# Mutating a nanobody against Cas2

The target is the bacterial CRISPR-associated endoribonuclease Cas2.

Target sequence: MARRRHLIAYDIADERRLRRVVKVMESYGERLQYSVFLCDMSPGGLARWRSEILDVIDLSVDSVVVIDVGSPGQEDLTVIGAPRTLPRSGAMIV

Starting nanobody, numbered sequentially rather than by an antibody scheme: QVQLQESGGGLVQAGGSLRLSCAVSGSVDNIDLMGWYRQAPGKQREFVASIISNGKIQYRDSVKGRFTISRDNAKNTVYLQMNSLKPEDTAVYYCNAQFLETGGGYGLKDYWGQGTQVTVSS

Structure prediction before any mutation:
């Protein structure tokens, strides 16, 4: 199955959970902002990512927003200012 | 094609109990998150309780010790036992189910029920 690009933003209320969430996000994609990642994931990757995130977060006070932006590289993405690393084809998540 | 049906709401006096049920129907393979949210008039929808497929349960602090969420995987049904009800628990309660759909619609799916009214009189 082809990978799809996801814009994922989060708001984590606890410092220790935040560090755990960041570690998960770093294994799935590239950081765009402090709490925003761009992740290229297959269906299997999305399922694994979701399982890991649900294991970490506290649904009563934390939030994670997921936007499927389509096939990698087809989105209108503009970075104003300091450059950001974008996920590259075939290299990010197995 | 997935539908969520809540039941069990109603009017109850403070200190009373209600049990909400939410049945999920349709082509559903792996529901990995089920939960309850509520919305009182003039307020934003708020989290109440959740249960994920690995058995992890979370509650909003204000309902801990009074509410119990449980799940019947064979029936794809989640329950919310609400004890020691207070007037501030008055709200429409919504069932939520999330899962990765692999049938006709690929992707992460988020489904909501129509809601059931809970009214707690003092």
């Amino acid at each position: 199955m082809a990978r799809r690009r996801h814009l994922i933003a989060y708001d984590i209320a606890d410092e220790r959970r935040l560090r755990r969430v960041v570690k998960v996000m770093e294994s799935y994609g590239e950081r765009l902002q402090y709490s925003v990642f761009l992740c290229d994931m297959s269906p299997g990757g999305l399922a694994r990512w979701r399982s890991e995130i649900l294991d970490v977060i506290d649904l009563s006070v934390d939030s994670v927003v997921v936007i499927d932006v389509g096939s990698p590289g087809q989105e209108d993405l503009t970075v104003i200012g300091a450059p950001r690393t974008l996920p590259r084809s075939g290299a990010m998540i197995v | 094609q997935v539908q969520l049906q809540e039941s069990g709401g109603g009017l109850v006096q403070a200190g009373g109990s209600l049990r909400l049920s939410c049945a999920v129907s349709g082509s559903v393979d792996n529901i990995d998150l089920m939960g309850w949210y509520r919305q009182a008039p003039g307020k934003q929808r708020e989290f109440v309780a959740s249960i994920i497929s690995n058995g992890k349960i979370q509650y909003r602090d204000s309902v801990k010790g009074r509410f119990t969420i449980s799940r019947d995987n064979a029936k794809n049904t989640v329950y919310l036992q609400m004890n020691s009800l207070k007037p501030e628990d008055t709200a429409v309660y919504y069932c939520n189910a999330q899962f990765l759909e692999t049938g006709g619609g690929y992707g992460l799916k988020d489904y909501w029920g129509q809601g059931t009214q809970v009214t707690v009189s003092s």

All structures and binding effects here are computed predictions, so don't take them as experimental results.

## 1. L100E

The nanobody's L100, in CDR3, rests against L46 and A47 on a Cas2 helix. Going by the prediction, L100E probably impairs binding. Glutamate only grazes Cas2 A47 and R50 and forms no salt bridge, so it likely gives up hydrophobic contact for little return. The starting sequence remains the working design.

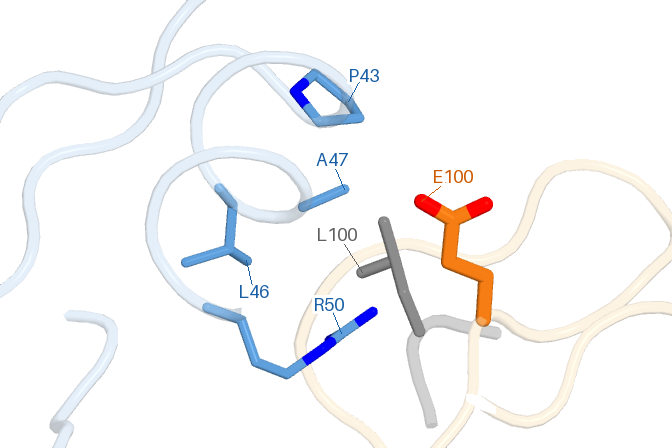
L100E, with the old side chain in gray, the new one in orange, and Cas2 P43, L46, A47 and R50 in blue. Dashes in these pictures mark polar contacts in a single prediction; the description keeps to bonds found in a majority of the models.

## 2. T102F and G107W

Neither T102 nor G107, both in CDR3, has a steady contact with Cas2. The predicted effect of the pair on binding is favorable, and both join the working design.

F102 lies against Cas2 P43, while W107 spreads across Cas2 R4, H6, S42, P43 and L46. The nanobody's Y106 also gains contact with Cas2 D68 and a hydrogen bond to the Cas2 V66 backbone. The rings plausibly cover surface that was going unused, though this design can't divide the credit between them.

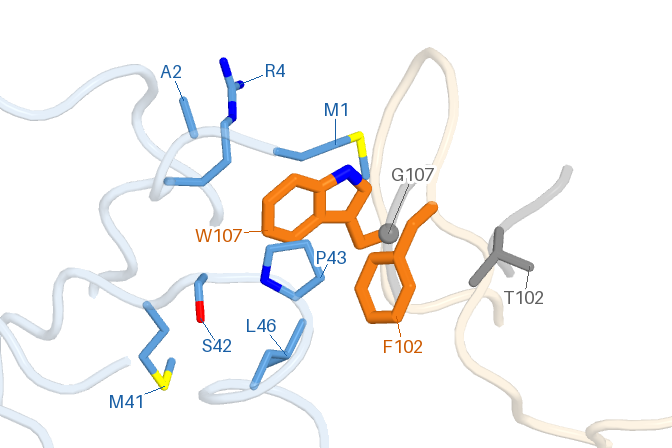
T102F and G107W with Cas2 M1, A2, R4, M41, S42, P43 and L46.

## 3. Y59T and F102M

Y59 in CDR2 just brushes Cas2 S60, and F102 sits on Cas2 P43. Here's my read on the pair: probably a loss in predicted affinity. Neither new residue holds a steady contact, and Y106 loses its hydrogen bond to Cas2. Uncovering Cas2 P43 may be the cost, but either mutation could contribute. Neither is kept.

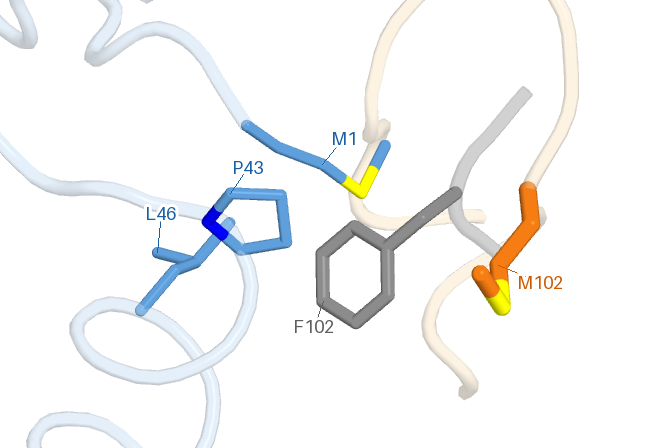
F102M with Cas2 M1, P43 and L46.

## 4. F102L

This time only the ring against Cas2 P43 changes. F102L is expected to weaken binding, so F102 stays. Leucine still reaches that proline, but the nanobody's D32 and L100 lose their packing against Cas2 R50, and the Y106 hydrogen bond goes too. I suspect the flat ring seats the loop in a way a branched side chain can't.

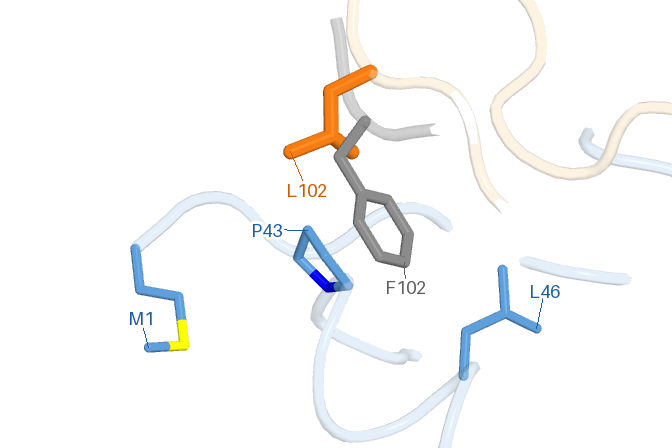
F102L beside Cas2 M1, P43 and L46.

## 5. L100I

In the working design, L100 touches Cas2 L46, A47 and R50. The modelled effect of L100I on binding is detrimental, and leucine is retained. Isoleucine meets the same residues, so the contacts don't explain the loss. Branching closer to the backbone may suit this loop less well.

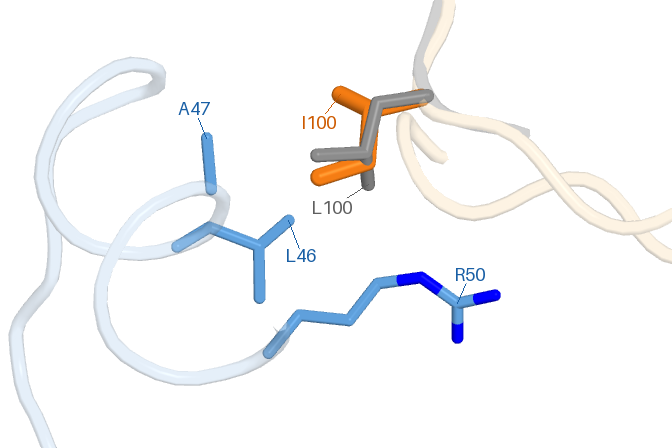
L100I with Cas2 L46, A47 and R50.

## 6. L100P and L108P

Both CDR3 leucines lean on Cas2 R50, and L100 also covers Cas2 L46 and A47. My read on this design: probably a large loss in predicted affinity, so it is dropped. No reliable bound structure emerges, leaving no contacts to interpret. Proline restricts the backbone and removes its amide hydrogen, so either mutation could distort the loop.

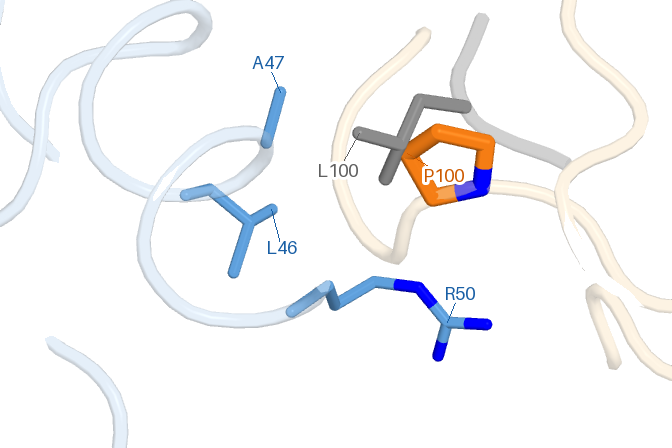
L100P shown with Cas2 L46, A47 and R50.

## 7. D32P

D32 in CDR1 lies against Cas2 R50 and forms a salt bridge with it. D32P is predicted to impair binding severely, and D32 stays. Proline still touches the arginine but cannot pair with its charge, and Y106 loses its hydrogen bond as well. The missing salt bridge is the likeliest cause, perhaps alongside backbone strain.

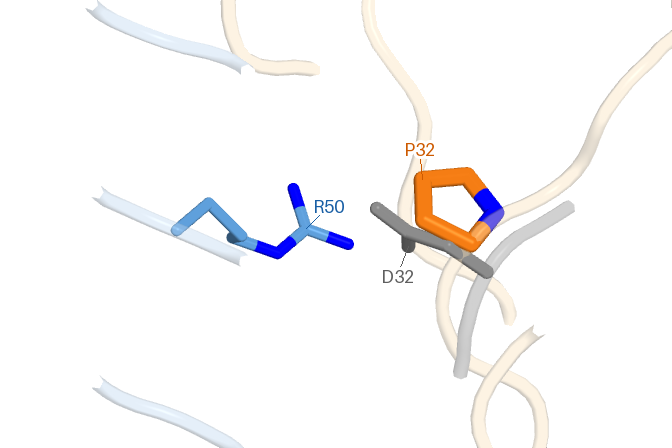
D32P next to Cas2 R50.

## 8. F102P

F102 supplies the CDR3 ring that meets Cas2 P43. The computed effect of F102P on binding is strongly detrimental, so it isn't kept. P102 has no lasting contact, L100 comes off Cas2 R50, W107 comes off Cas2 L46, and the Y106 hydrogen bond disappears. Losses this widespread suggest a change in the loop's shape on top of the missing ring.

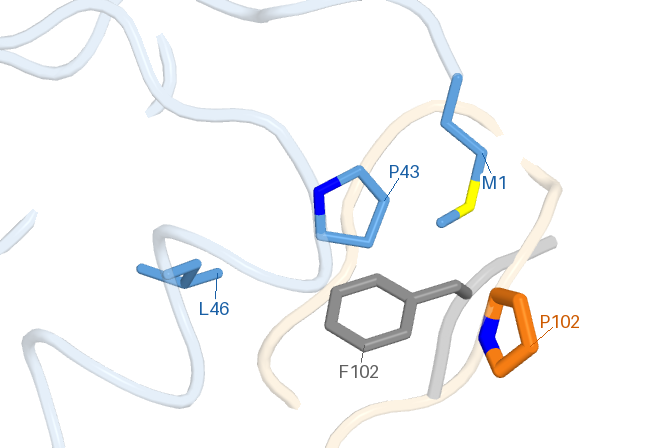
F102P with Cas2 M1, P43 and L46.

## 9. D32E and S50N

The nanobody's D32 pairs with Cas2 R50, while its own S50, in CDR2, only skims Cas2 L59. Here's my read: probably a steep drop in predicted affinity. The complex can't be modelled with confidence, and neither mutation carries forward. Glutamate keeps the charge but may be too long, or asparagine may crowd the interface. This design can't separate those possibilities.

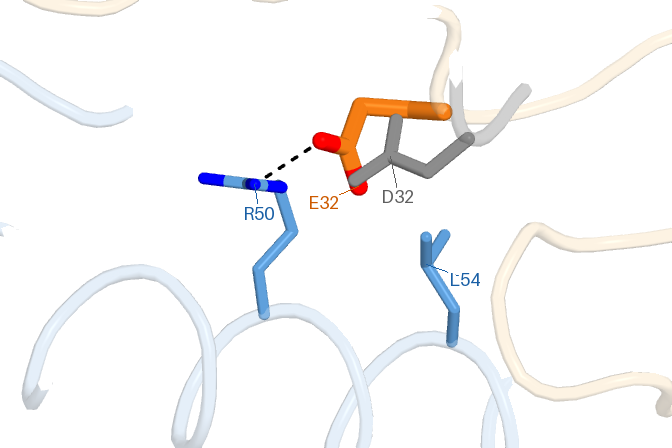
D32E shown with Cas2 R50 and L54.

## 10. Q58F

Q58 in CDR2 hydrogen-bonds to the backbone of a Cas2 loop at I57 and L59. By the prediction, Q58F probably improves binding, and it enters the working design.

Phenylalanine gives up those bonds and lies against Cas2 D58 and L59, while the nanobody's I52 gains contact with the same leucine. Hydrogen bonds at a surface compete with water, so enclosing this leucine may simply be worth more.

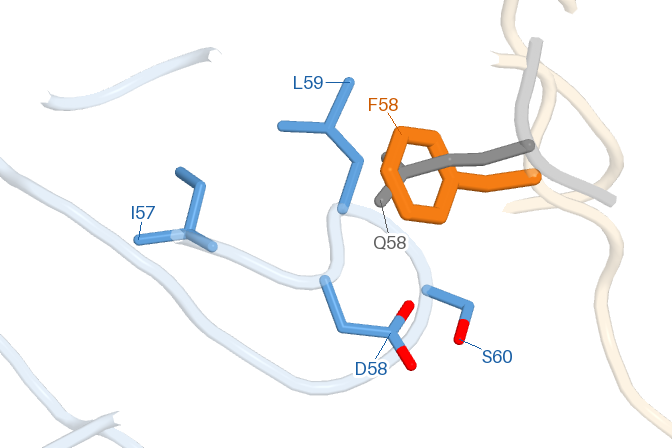
Q58F with Cas2 I57, D58, L59 and S60.

## 11. F58Y

This mutation adds a hydroxyl to the ring covering Cas2 D58 and L59. Its predicted effect on binding is unfavorable, so F58 remains. Tyrosine keeps that packing and restores a hydrogen bond to the Cas2 I57 backbone, while W107 loses contact with Cas2 S42. As with glutamine, the bond may not repay the cost of stripping water from a polar group.

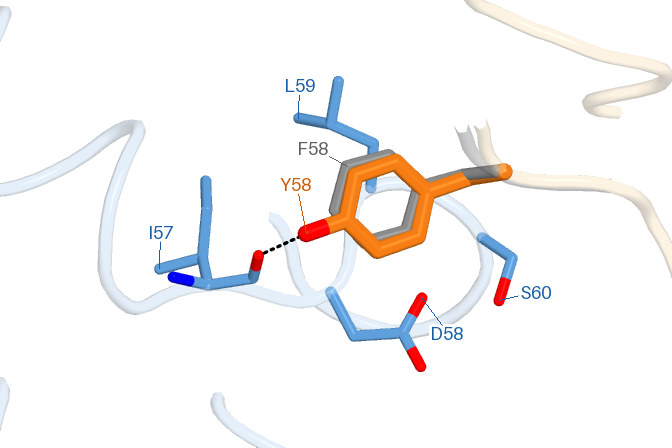
F58Y beside Cas2 I57, D58, L59 and S60.

## 12. W107T

W107 in CDR3 now spans Cas2 R4, S42, P43 and L46. My read on W107T: probably lower computed affinity, so tryptophan stays. Threonine makes only glancing contact with Cas2 L46 and D68, and Y106 no longer rests on that aspartate. A small side chain apparently can't bridge this broad patch.

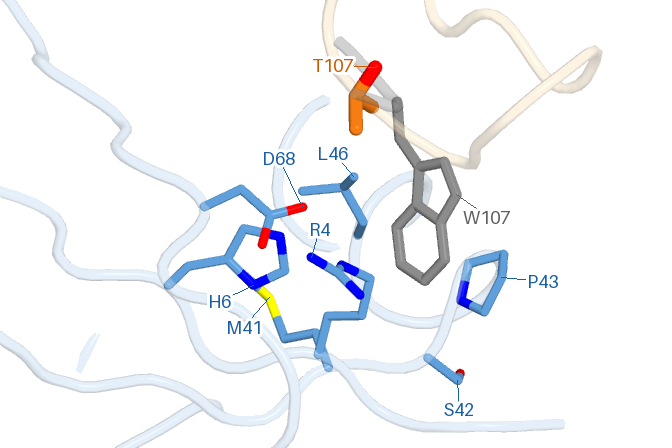
W107T with Cas2 R4, H6, M41, S42, P43, L46 and D68.

## 13. Y106P

Y106 in CDR3 hydrogen-bonds to the Cas2 V66 backbone and touches Cas2 D68. Y106P is predicted to improve binding and becomes part of the working design. Proline keeps the aspartate contact and loses the hydrogen bond, so contacts alone don't account for the gain. It may stiffen the loop in a shape that presents W107 well. The result also argues against blaming earlier losses on that bond alone.

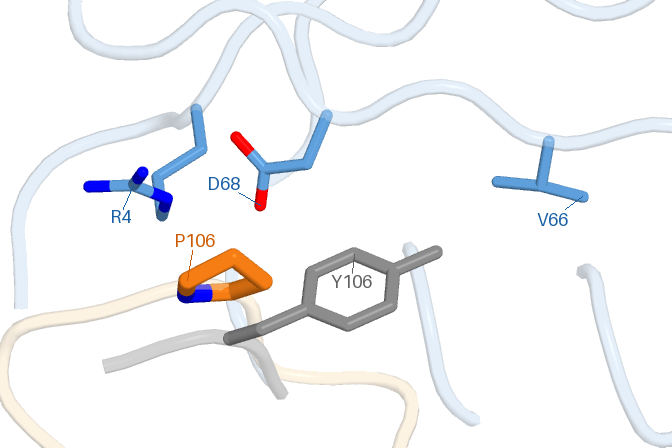
Y106P with Cas2 R4, V66 and D68.

## 14. W107T alongside P106

With proline next door, W107 still covers Cas2 R4, S42, P43 and L46. The modelled effect of W107T on binding is again detrimental, and it is discarded. Threonine holds only Cas2 L46, and the nanobody's L100 slips off that residue. The large ring seems to matter with either neighbor.

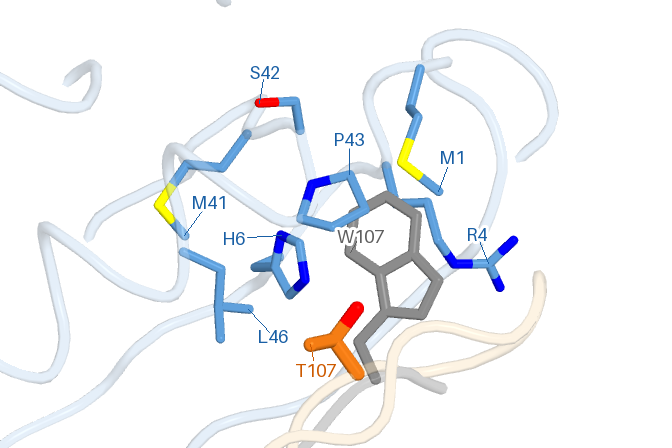
W107T beside Cas2 M1, R4, H6, M41, S42, P43 and L46.

## 15. L100Q and F102I

L100 sits against Cas2 L46, A47 and R50, and F102 against Cas2 P43. Here's my read on the pair: probably a major loss in predicted affinity, so neither is kept. Q100 merely grazes Cas2 P43, I102 has no steady partner, and the nanobody's P106, W107 and L108 all shed contacts. CDR3 seems to lose its hydrophobic footing on the helix, though each mutation's share is unclear.

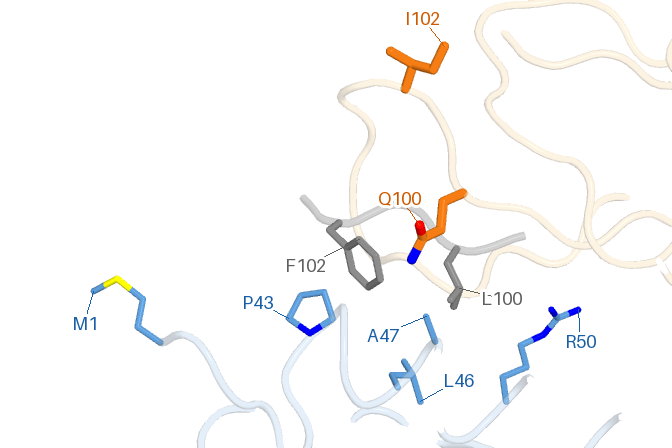
L100Q and F102I with Cas2 M1, P43, L46, A47 and R50.

## 16. Y59H

Y59 in CDR2 has only a faint contact with Cas2 S60. Y59H probably makes no real difference to predicted binding, and the working design keeps tyrosine. Histidine touches the serine just as lightly, which suggests this position contributes little directly.

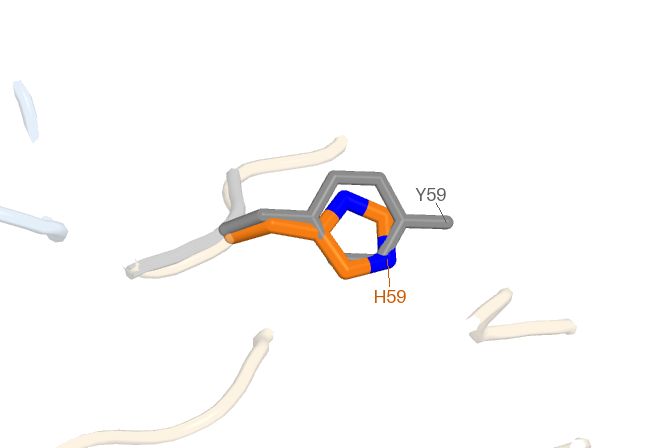
Y59H, with no Cas2 residue near enough to draw.

## 17. I52M

I52 in CDR2 nestles against Cas2 L54 and L59. The predicted effect of I52M on binding is severely detrimental, so isoleucine stays. Methionine keeps Cas2 L54 but loses L59, and D32 loses its packing against Cas2 R50. A new hydrogen bond from the nanobody's G104 backbone to Cas2 R4 doesn't compensate. This spot likely needs isoleucine's compact shape as well as its hydrophobicity.

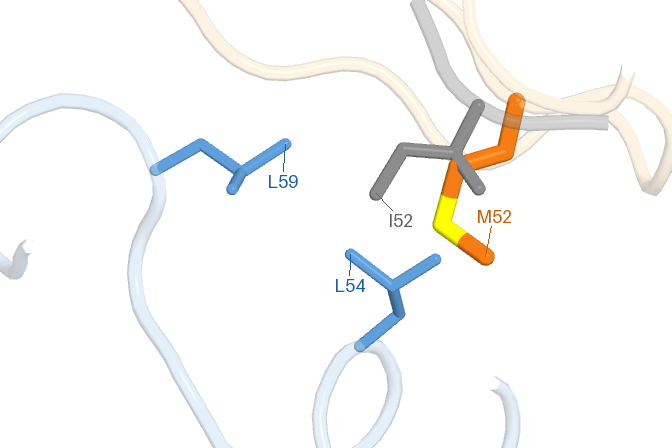
I52M with Cas2 L54 and L59.

## What Cas2 wants from a binder

The best design carries Q58F, T102F, Y106P and G107W. It is predicted to bind far better than the start, with a confidently modelled interface.

Final sequence: QVQLQESGGGLVQAGGSLRLSCAVSGSVDNIDLMGWYRQAPGKQREFVASIISNGKIFYRDSVKGRFTISRDNAKNTVYLQMNSLKPEDTAVYYCNAQFLEFGGGPWLKDYWGQGTQVTVSS

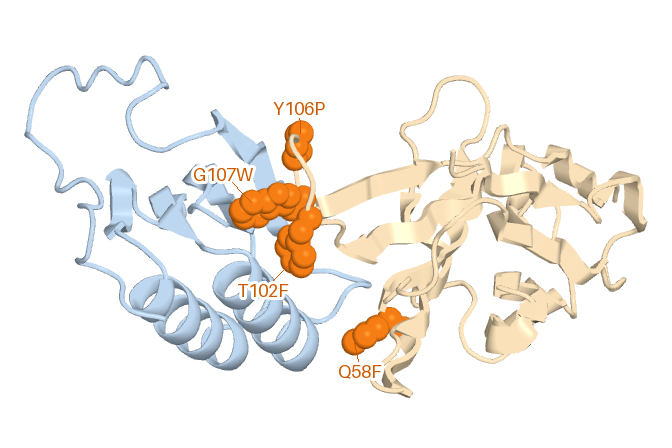
The final complex, with Cas2 in pale blue, the nanobody in pale orange, and side chains that differ from the start as orange spheres.

In CDR3, the predictions favor broad hydrophobic cover of the Cas2 surface around P43, L46 and A47: leucine at 100, phenylalanine at 102 and tryptophan at 107, with proline at 106. They also favor aspartate at 32 to pair with Cas2 R50, which the nanobody's Q98, L100 and L108 surround. Around Cas2 L59, they prefer isoleucine at 52 and phenylalanine at 58, where nonpolar packing beats hydrogen bonding. The nanobody's L33 and F47 touch that leucine too, and its N54 and K56 hydrogen-bond to Cas2 D55, but these positions go untested.

The predictions disfavor polar residues at 100, a small residue at 107, and proline at 32, at 102, or at 100 and 108 together. Even the conservative L100I, F58Y and I52M lower predicted affinity, so at these positions a similar side chain is not a safe substitute.